# Editing a nanobody against the toxin RelE

The target is the addiction module toxin RelE from the Parcubacteria group.

Target sequence: MEIIFLPVFKKEIDELPERIRKMAEKKLKIFLKDPFEKSLKTHKLKGNLNWMCFFWINRDYRIGFEIVNKKTVRLYYARIHDKMYKK

Starting nanobody, numbered sequentially along the chain: QVQLQESGGGLVQPGGSLRLSCAASGSLSILVTMGWYRQTPGNQRELVATIAINGITDYADSLKGRFTISRENAENTVYLQMNSLKPEDTAIYYCKYRELRPGFRLADYWGQGTQVTVSS

Every structure and binding outcome here comes from computational prediction, and none from measurement.

## CDR2 and the CDR3 loop

Problem: Give me a call on the binder edits D58S and L106N together: keep, cut, or indifferent?

Solution: Cut; predicted binding worsens sharply. In the baseline, D58 in CDR2 forms a salt bridge with the target's K71, and L106 in CDR3 rests against the target's F5. Serine drops the charge and asparagine replaces a greasy side chain with a polar one. The design cannot be placed reliably on the target, and either edit could be responsible.

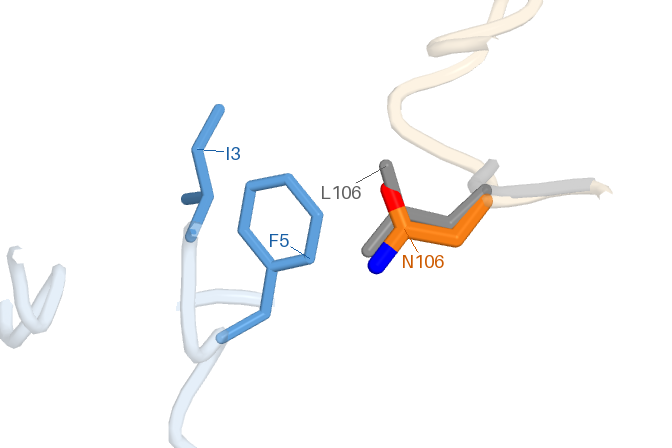
L106N near I3 and F5, with the old side chain gray, the new one orange and target residues blue. Throughout, dashed lines are the polar contacts of just the one model drawn; the text follows the consensus of the predictions, so the two can differ.

Problem: True or false: F104V would boost the binder's affinity for the target.

Solution: False; predicted affinity falls steeply. F104 in CDR3 nestles among the target's F5, F9, I13, A24, E25 and L28, a mostly hydrophobic patch formed by strand and helix residues. With valine, no dependable binding arrangement emerges. It is probably too small to fill the space the ring occupies.

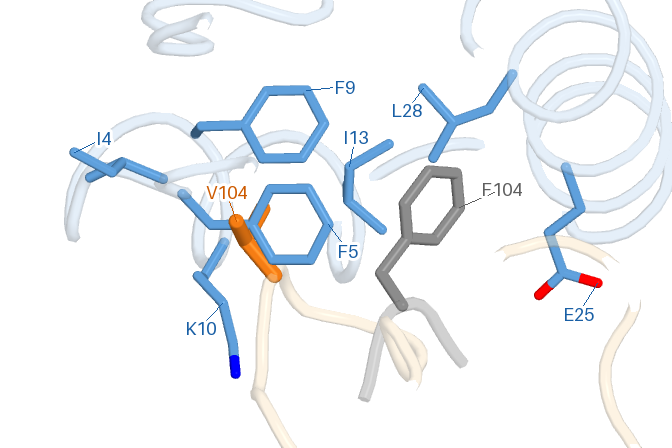
F104V, overlaid on the earlier design's pose, near the target's F5, F9, I13 and L28.

Problem: With G103S, is binding to the target tightened or loosened?

Solution: Tightened, by the look of the prediction, and this becomes the baseline. Glycine and serine at this CDR3 position both make a backbone hydrogen bond to the target's E25, so the contacts don't explain the gain. Serine is less flexible and may steady the loop beside F104.

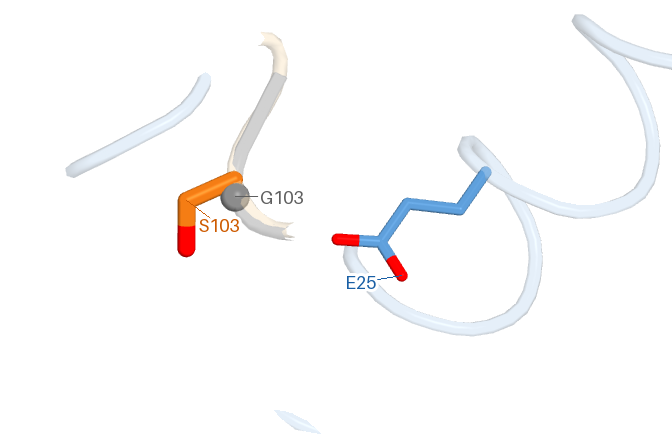
G103S beside the target's E25.

Problem: Keep, cut, or indifferent: N54P with D58T?

Solution: Cut; modelled binding is far worse. In CDR2, N54 lies against the target's M1 and K33, while D58 pairs with K71. Proline restricts the backbone and threonine cannot form a salt bridge. The design's position on the target becomes uncertain, and the two effects cannot be separated.

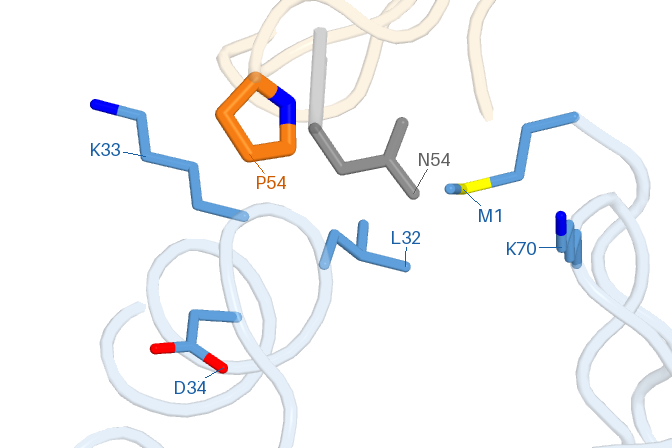
N54P, overlaid on the earlier design's pose, near the target's M1, L32 and K33.

Problem: True or false: D58L with F104V would raise affinity.

Solution: False; computed affinity drops a long way. The binder gives up both the charge facing the target's K71 and the ring in the hydrophobic patch, and no reliable complex results. F104V is already very damaging alone, so this says little about D58L.

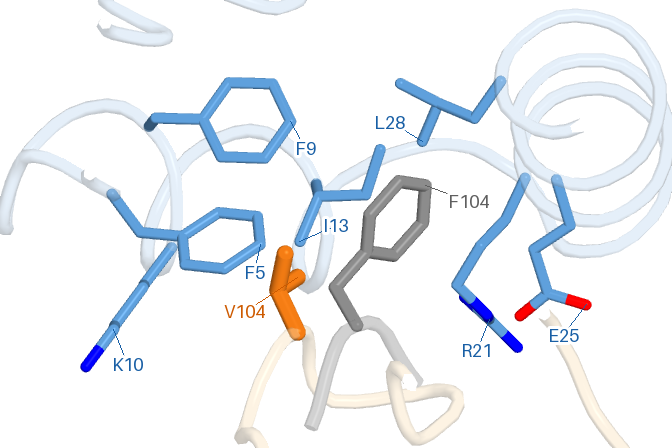
F104V among the target's F5, F9, I13, E25 and L28.

Problem: Does E99D tighten or loosen binding?

Solution: It tightens it, according to the model, and joins G103S in the baseline. Neither acid at this CDR3 position makes a consistent contact with the target. Nearby, the binder's F104 gains the target's R21 and loses F5, and S103 loses its hydrogen bond to E25. The shorter side chain may shift how the loop sits, but these contacts don't explain the improvement.

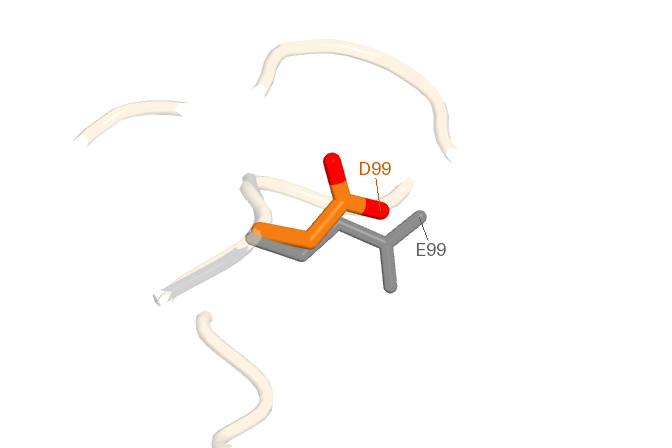
E99D, with no target residue close enough to be drawn.

## CDR1 and CDR2 along the target's lysines

Problem: Give me a call on I56L: keep, cut, or indifferent?

Solution: Indifferent; predicted binding is about flat, so the baseline retains isoleucine. I56 in CDR2 only grazes the target's loop residues K70 and K71, whereas leucine settles against both. Extra contact with flexible lysine side chains seems to be worth little here.

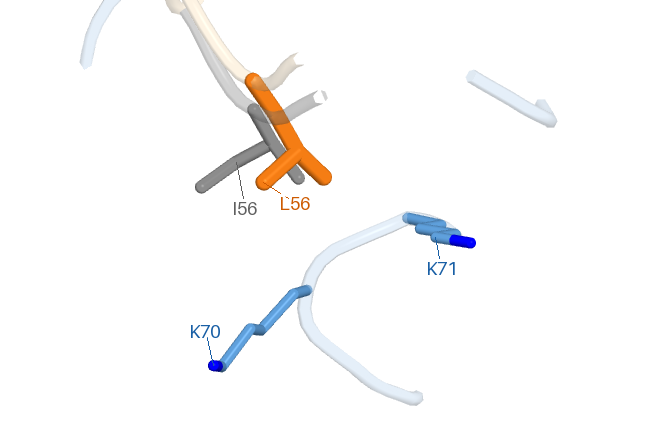
I56L beside the target's K70 and K71.

Problem: True or false: I30H would strengthen binding.

Solution: False; predicted affinity goes down, and the edit is dropped. Histidine at this CDR1 position leans on the target's K29, as isoleucine does, but its neighbors rearrange. The binder's V32 loses the target's M1 and I3, and T33 trades its hydrogen bond to the M1 backbone for one to E2. The binder's N54 now bonds to that backbone. The new polar contacts apparently don't repay the lost hydrophobic ones.

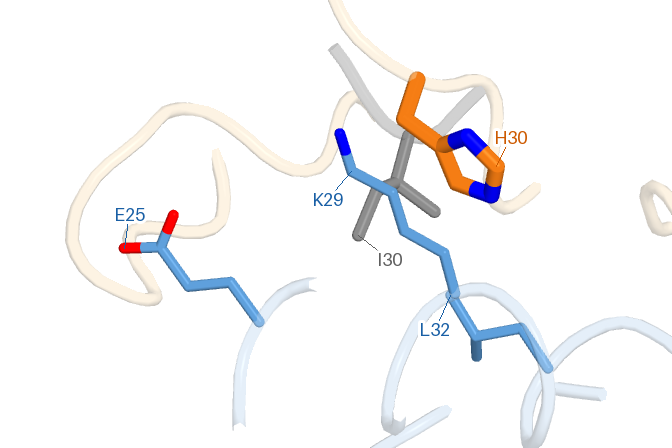
I30H near the target's E25, K29 and L32.

Problem: With I30F and T33S, is binding tightened or loosened?

Solution: Tightened, going by the prediction, and both edits enter the baseline. F30 extends along the target helix, reaching L32 and K33 as well as K29. A broad nonpolar ring suits leucine and the hydrocarbon stems of lysines. S33 only brushes the target's M1, without threonine's hydrogen bond.

Elsewhere, the binder's I53 loses M1, S103 regains its bond to E25, and F104 moves from R21 back to F5. The ring's wider reach is a plausible source of the gain, but this design cannot divide the credit.

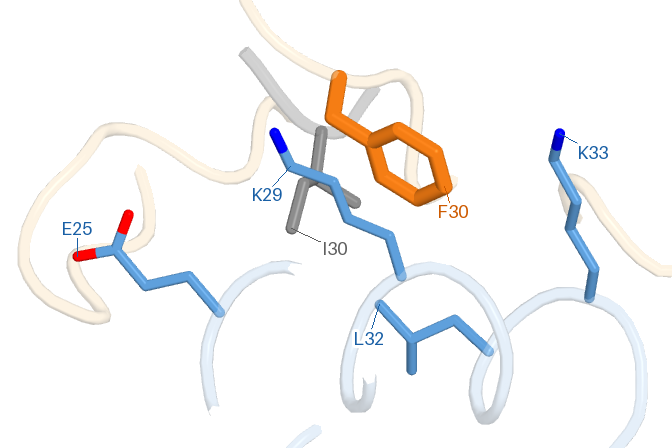
I30F near the target's K29, L32 and K33.

Problem: Keep, cut, or indifferent: N54G with S103D?

Solution: Cut; binding is predicted to be much worse, with no trustworthy placement on the target. Glycine removes the CDR2 side chain that meets the target's K33. Aspartate puts a negative charge where the binder's backbone bonds to the target's E25, itself negative. Lost contact, repulsion or both could be at work.

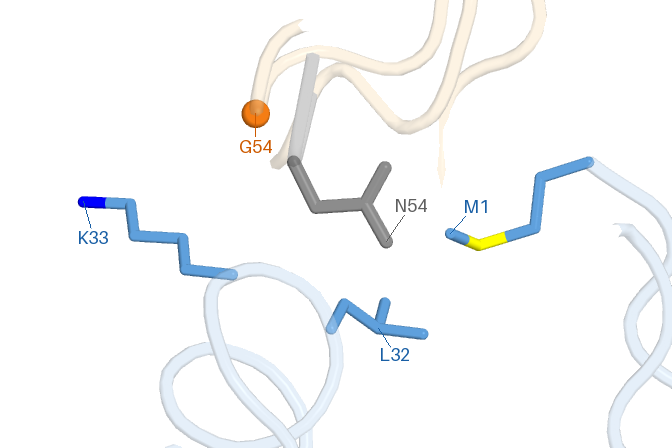
N54G, overlaid on the earlier design's pose, near the target's M1, L32 and K33.

## Around the target's N-terminus

Problem: True or false: A52P with I56L would boost affinity.

Solution: False; modelled affinity goes far down. Both CDR2 positions keep their partners: P52 sits against the target's M1 as alanine does, and L56, like isoleucine, only skims K70. The contacts don't explain the drop. Since I56L was neutral on an earlier baseline, suspicion falls on the proline.

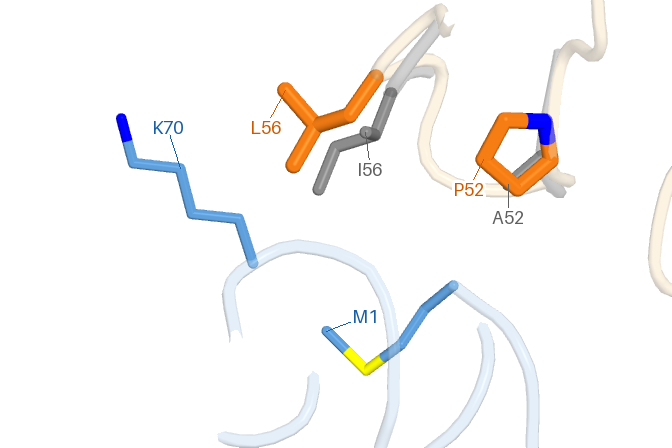
A52P and I56L near the target's M1 and K70.

Problem: Does R98F tighten or loosen binding?

Solution: It loosens it greatly in the prediction. R98 in CDR3 forms a salt bridge with the target's E2 and a hydrogen bond to the backbone of M1. Phenylalanine's ring can supply neither, which likely explains why the design has no well-defined position on the target.

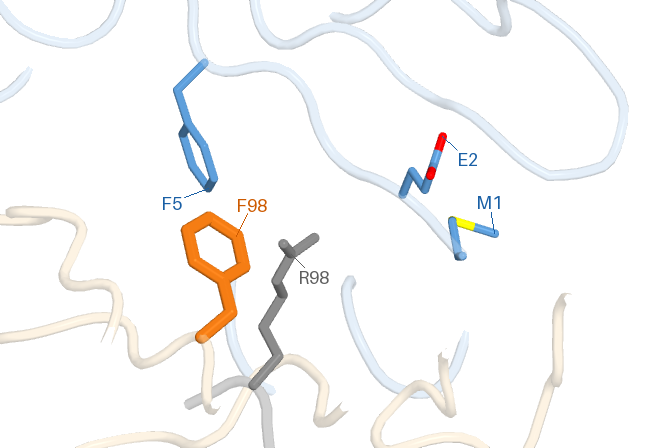
R98F near the target's M1, E2 and F5.

Problem: Give me a call on V32Y: keep, cut, or indifferent?

Solution: Cut; computed binding worsens severely. V32 in CDR1 fits against the target's M1 and I3, both hydrophobic. With tyrosine, the modelled complex becomes unreliable. The likeliest reading is that a large ring with a polar tip crowds a space suited to a compact side chain.

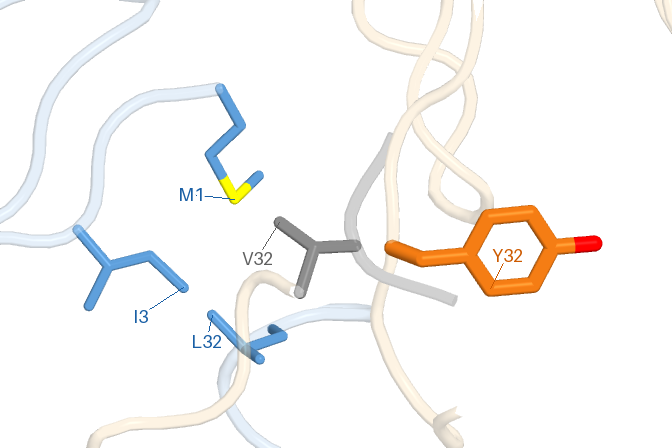
V32Y, overlaid on the earlier design's pose, near the target's M1, I3 and L32.

Problem: True or false: A52P on its own would improve affinity.

Solution: False; predicted affinity again falls heavily, so the proline is enough to account for the result with I56L. Contact with the target's M1 survives and offers no explanation. Proline lacks a backbone amide hydrogen and restricts backbone angles, so it may distort the base of CDR2.

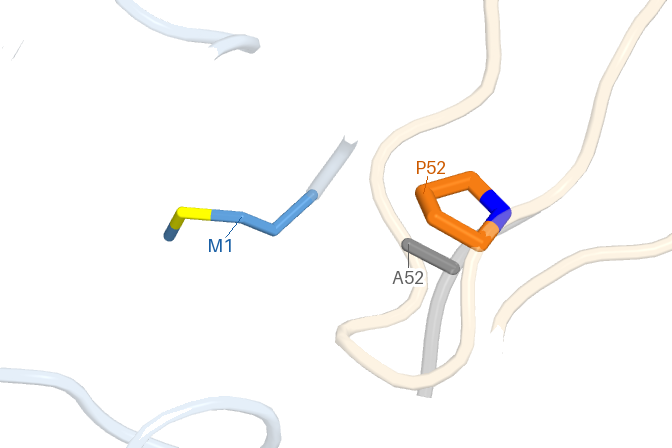
A52P beside the target's M1.

## CDR1 and CDR3 at the rim of the interface

Problem: With S33M and P102N, is binding tightened or loosened?

Solution: Loosened considerably, by the look of the model. In CDR1, S33 lightly touches the target's M1, while methionine finds no consistent partner. In CDR3, proline and asparagine at 102 both just graze the target's E25. Such small contact changes don't explain the loss. Methionine's bulk or a floppier CDR3 might, but neither edit is tested alone.

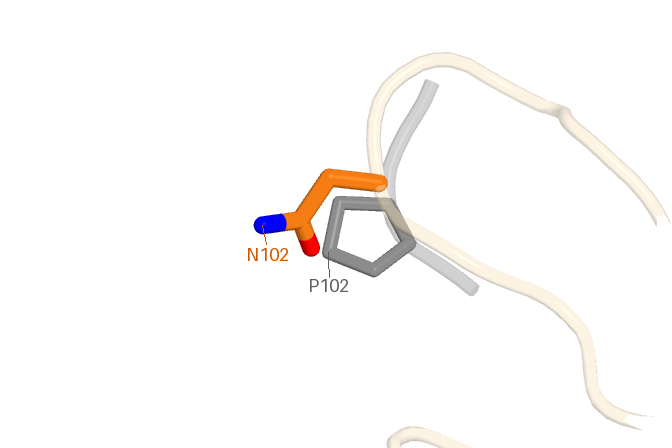
P102N, with no target residue close enough to be drawn.

Problem: Keep, cut, or indifferent: F30V?

Solution: Cut; predicted binding worsens. Valine still meets the target's K29 but no longer reaches L32 or K33, and a new contact between the binder's I56 and the target's K70 doesn't compensate. This single edit supports the idea that the ring's reach matters. Histidine has a ring too, but is smaller and more polar, and it likewise missed L32 and K33.

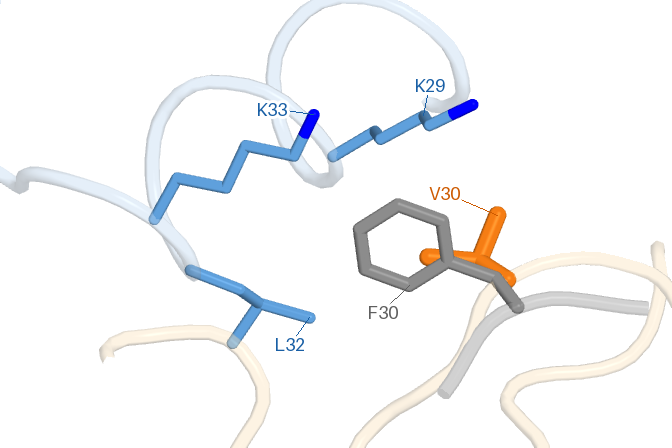
F30V near the target's K29, L32 and K33.

## What the target wants from a binder

The best design overall carries I30F, T33S, E99D and G103S. It has a confidently modelled interface and is predicted to bind far better than the starting nanobody.

Final sequence: QVQLQESGGGLVQPGGSLRLSCAASGSLSFLVSMGWYRQTPGNQRELVATIAINGITDYADSLKGRFTISRENAENTVYLQMNSLKPEDTAIYYCKYRDLRPSFRLADYWGQGTQVTVSS

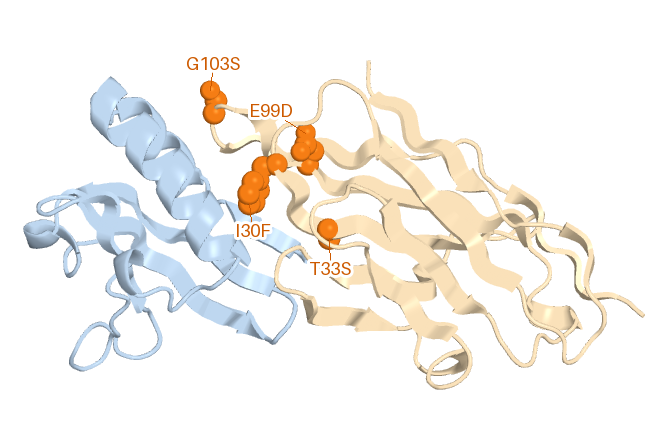
The whole final complex, with the target pale blue, the binder pale orange and side chains that differ from the start as orange spheres.

The predictions favor large nonpolar rings at two binder positions. F104 fills the patch around the target's F5, F9, I13 and L28, and F30 spans K29, L32 and K33. Around them, the binder's L100 meets L28, L106 covers I3 and F5, and I53 meets L32 and K33. Against the target's M1, the models prefer the compact V32 and A52.

They also favor a positive, hydrogen-bonding side chain at binder position 98, facing the target's E2 and M1 backbone. The binder's D58 pairs with K71 and N54 meets K33. Both look worth retaining, as does L106, although these three are only ever changed alongside other edits. Within CDR3, S103 and D99 each improve predicted binding, possibly by shaping the loop.

The predictions argue against valine at 30 or 104, histidine at 30, tyrosine at 32, proline at 52 and phenylalanine at 98. More contact is not automatically better, either: leucine at 56 can lie closer against the target's lysines with no predicted benefit.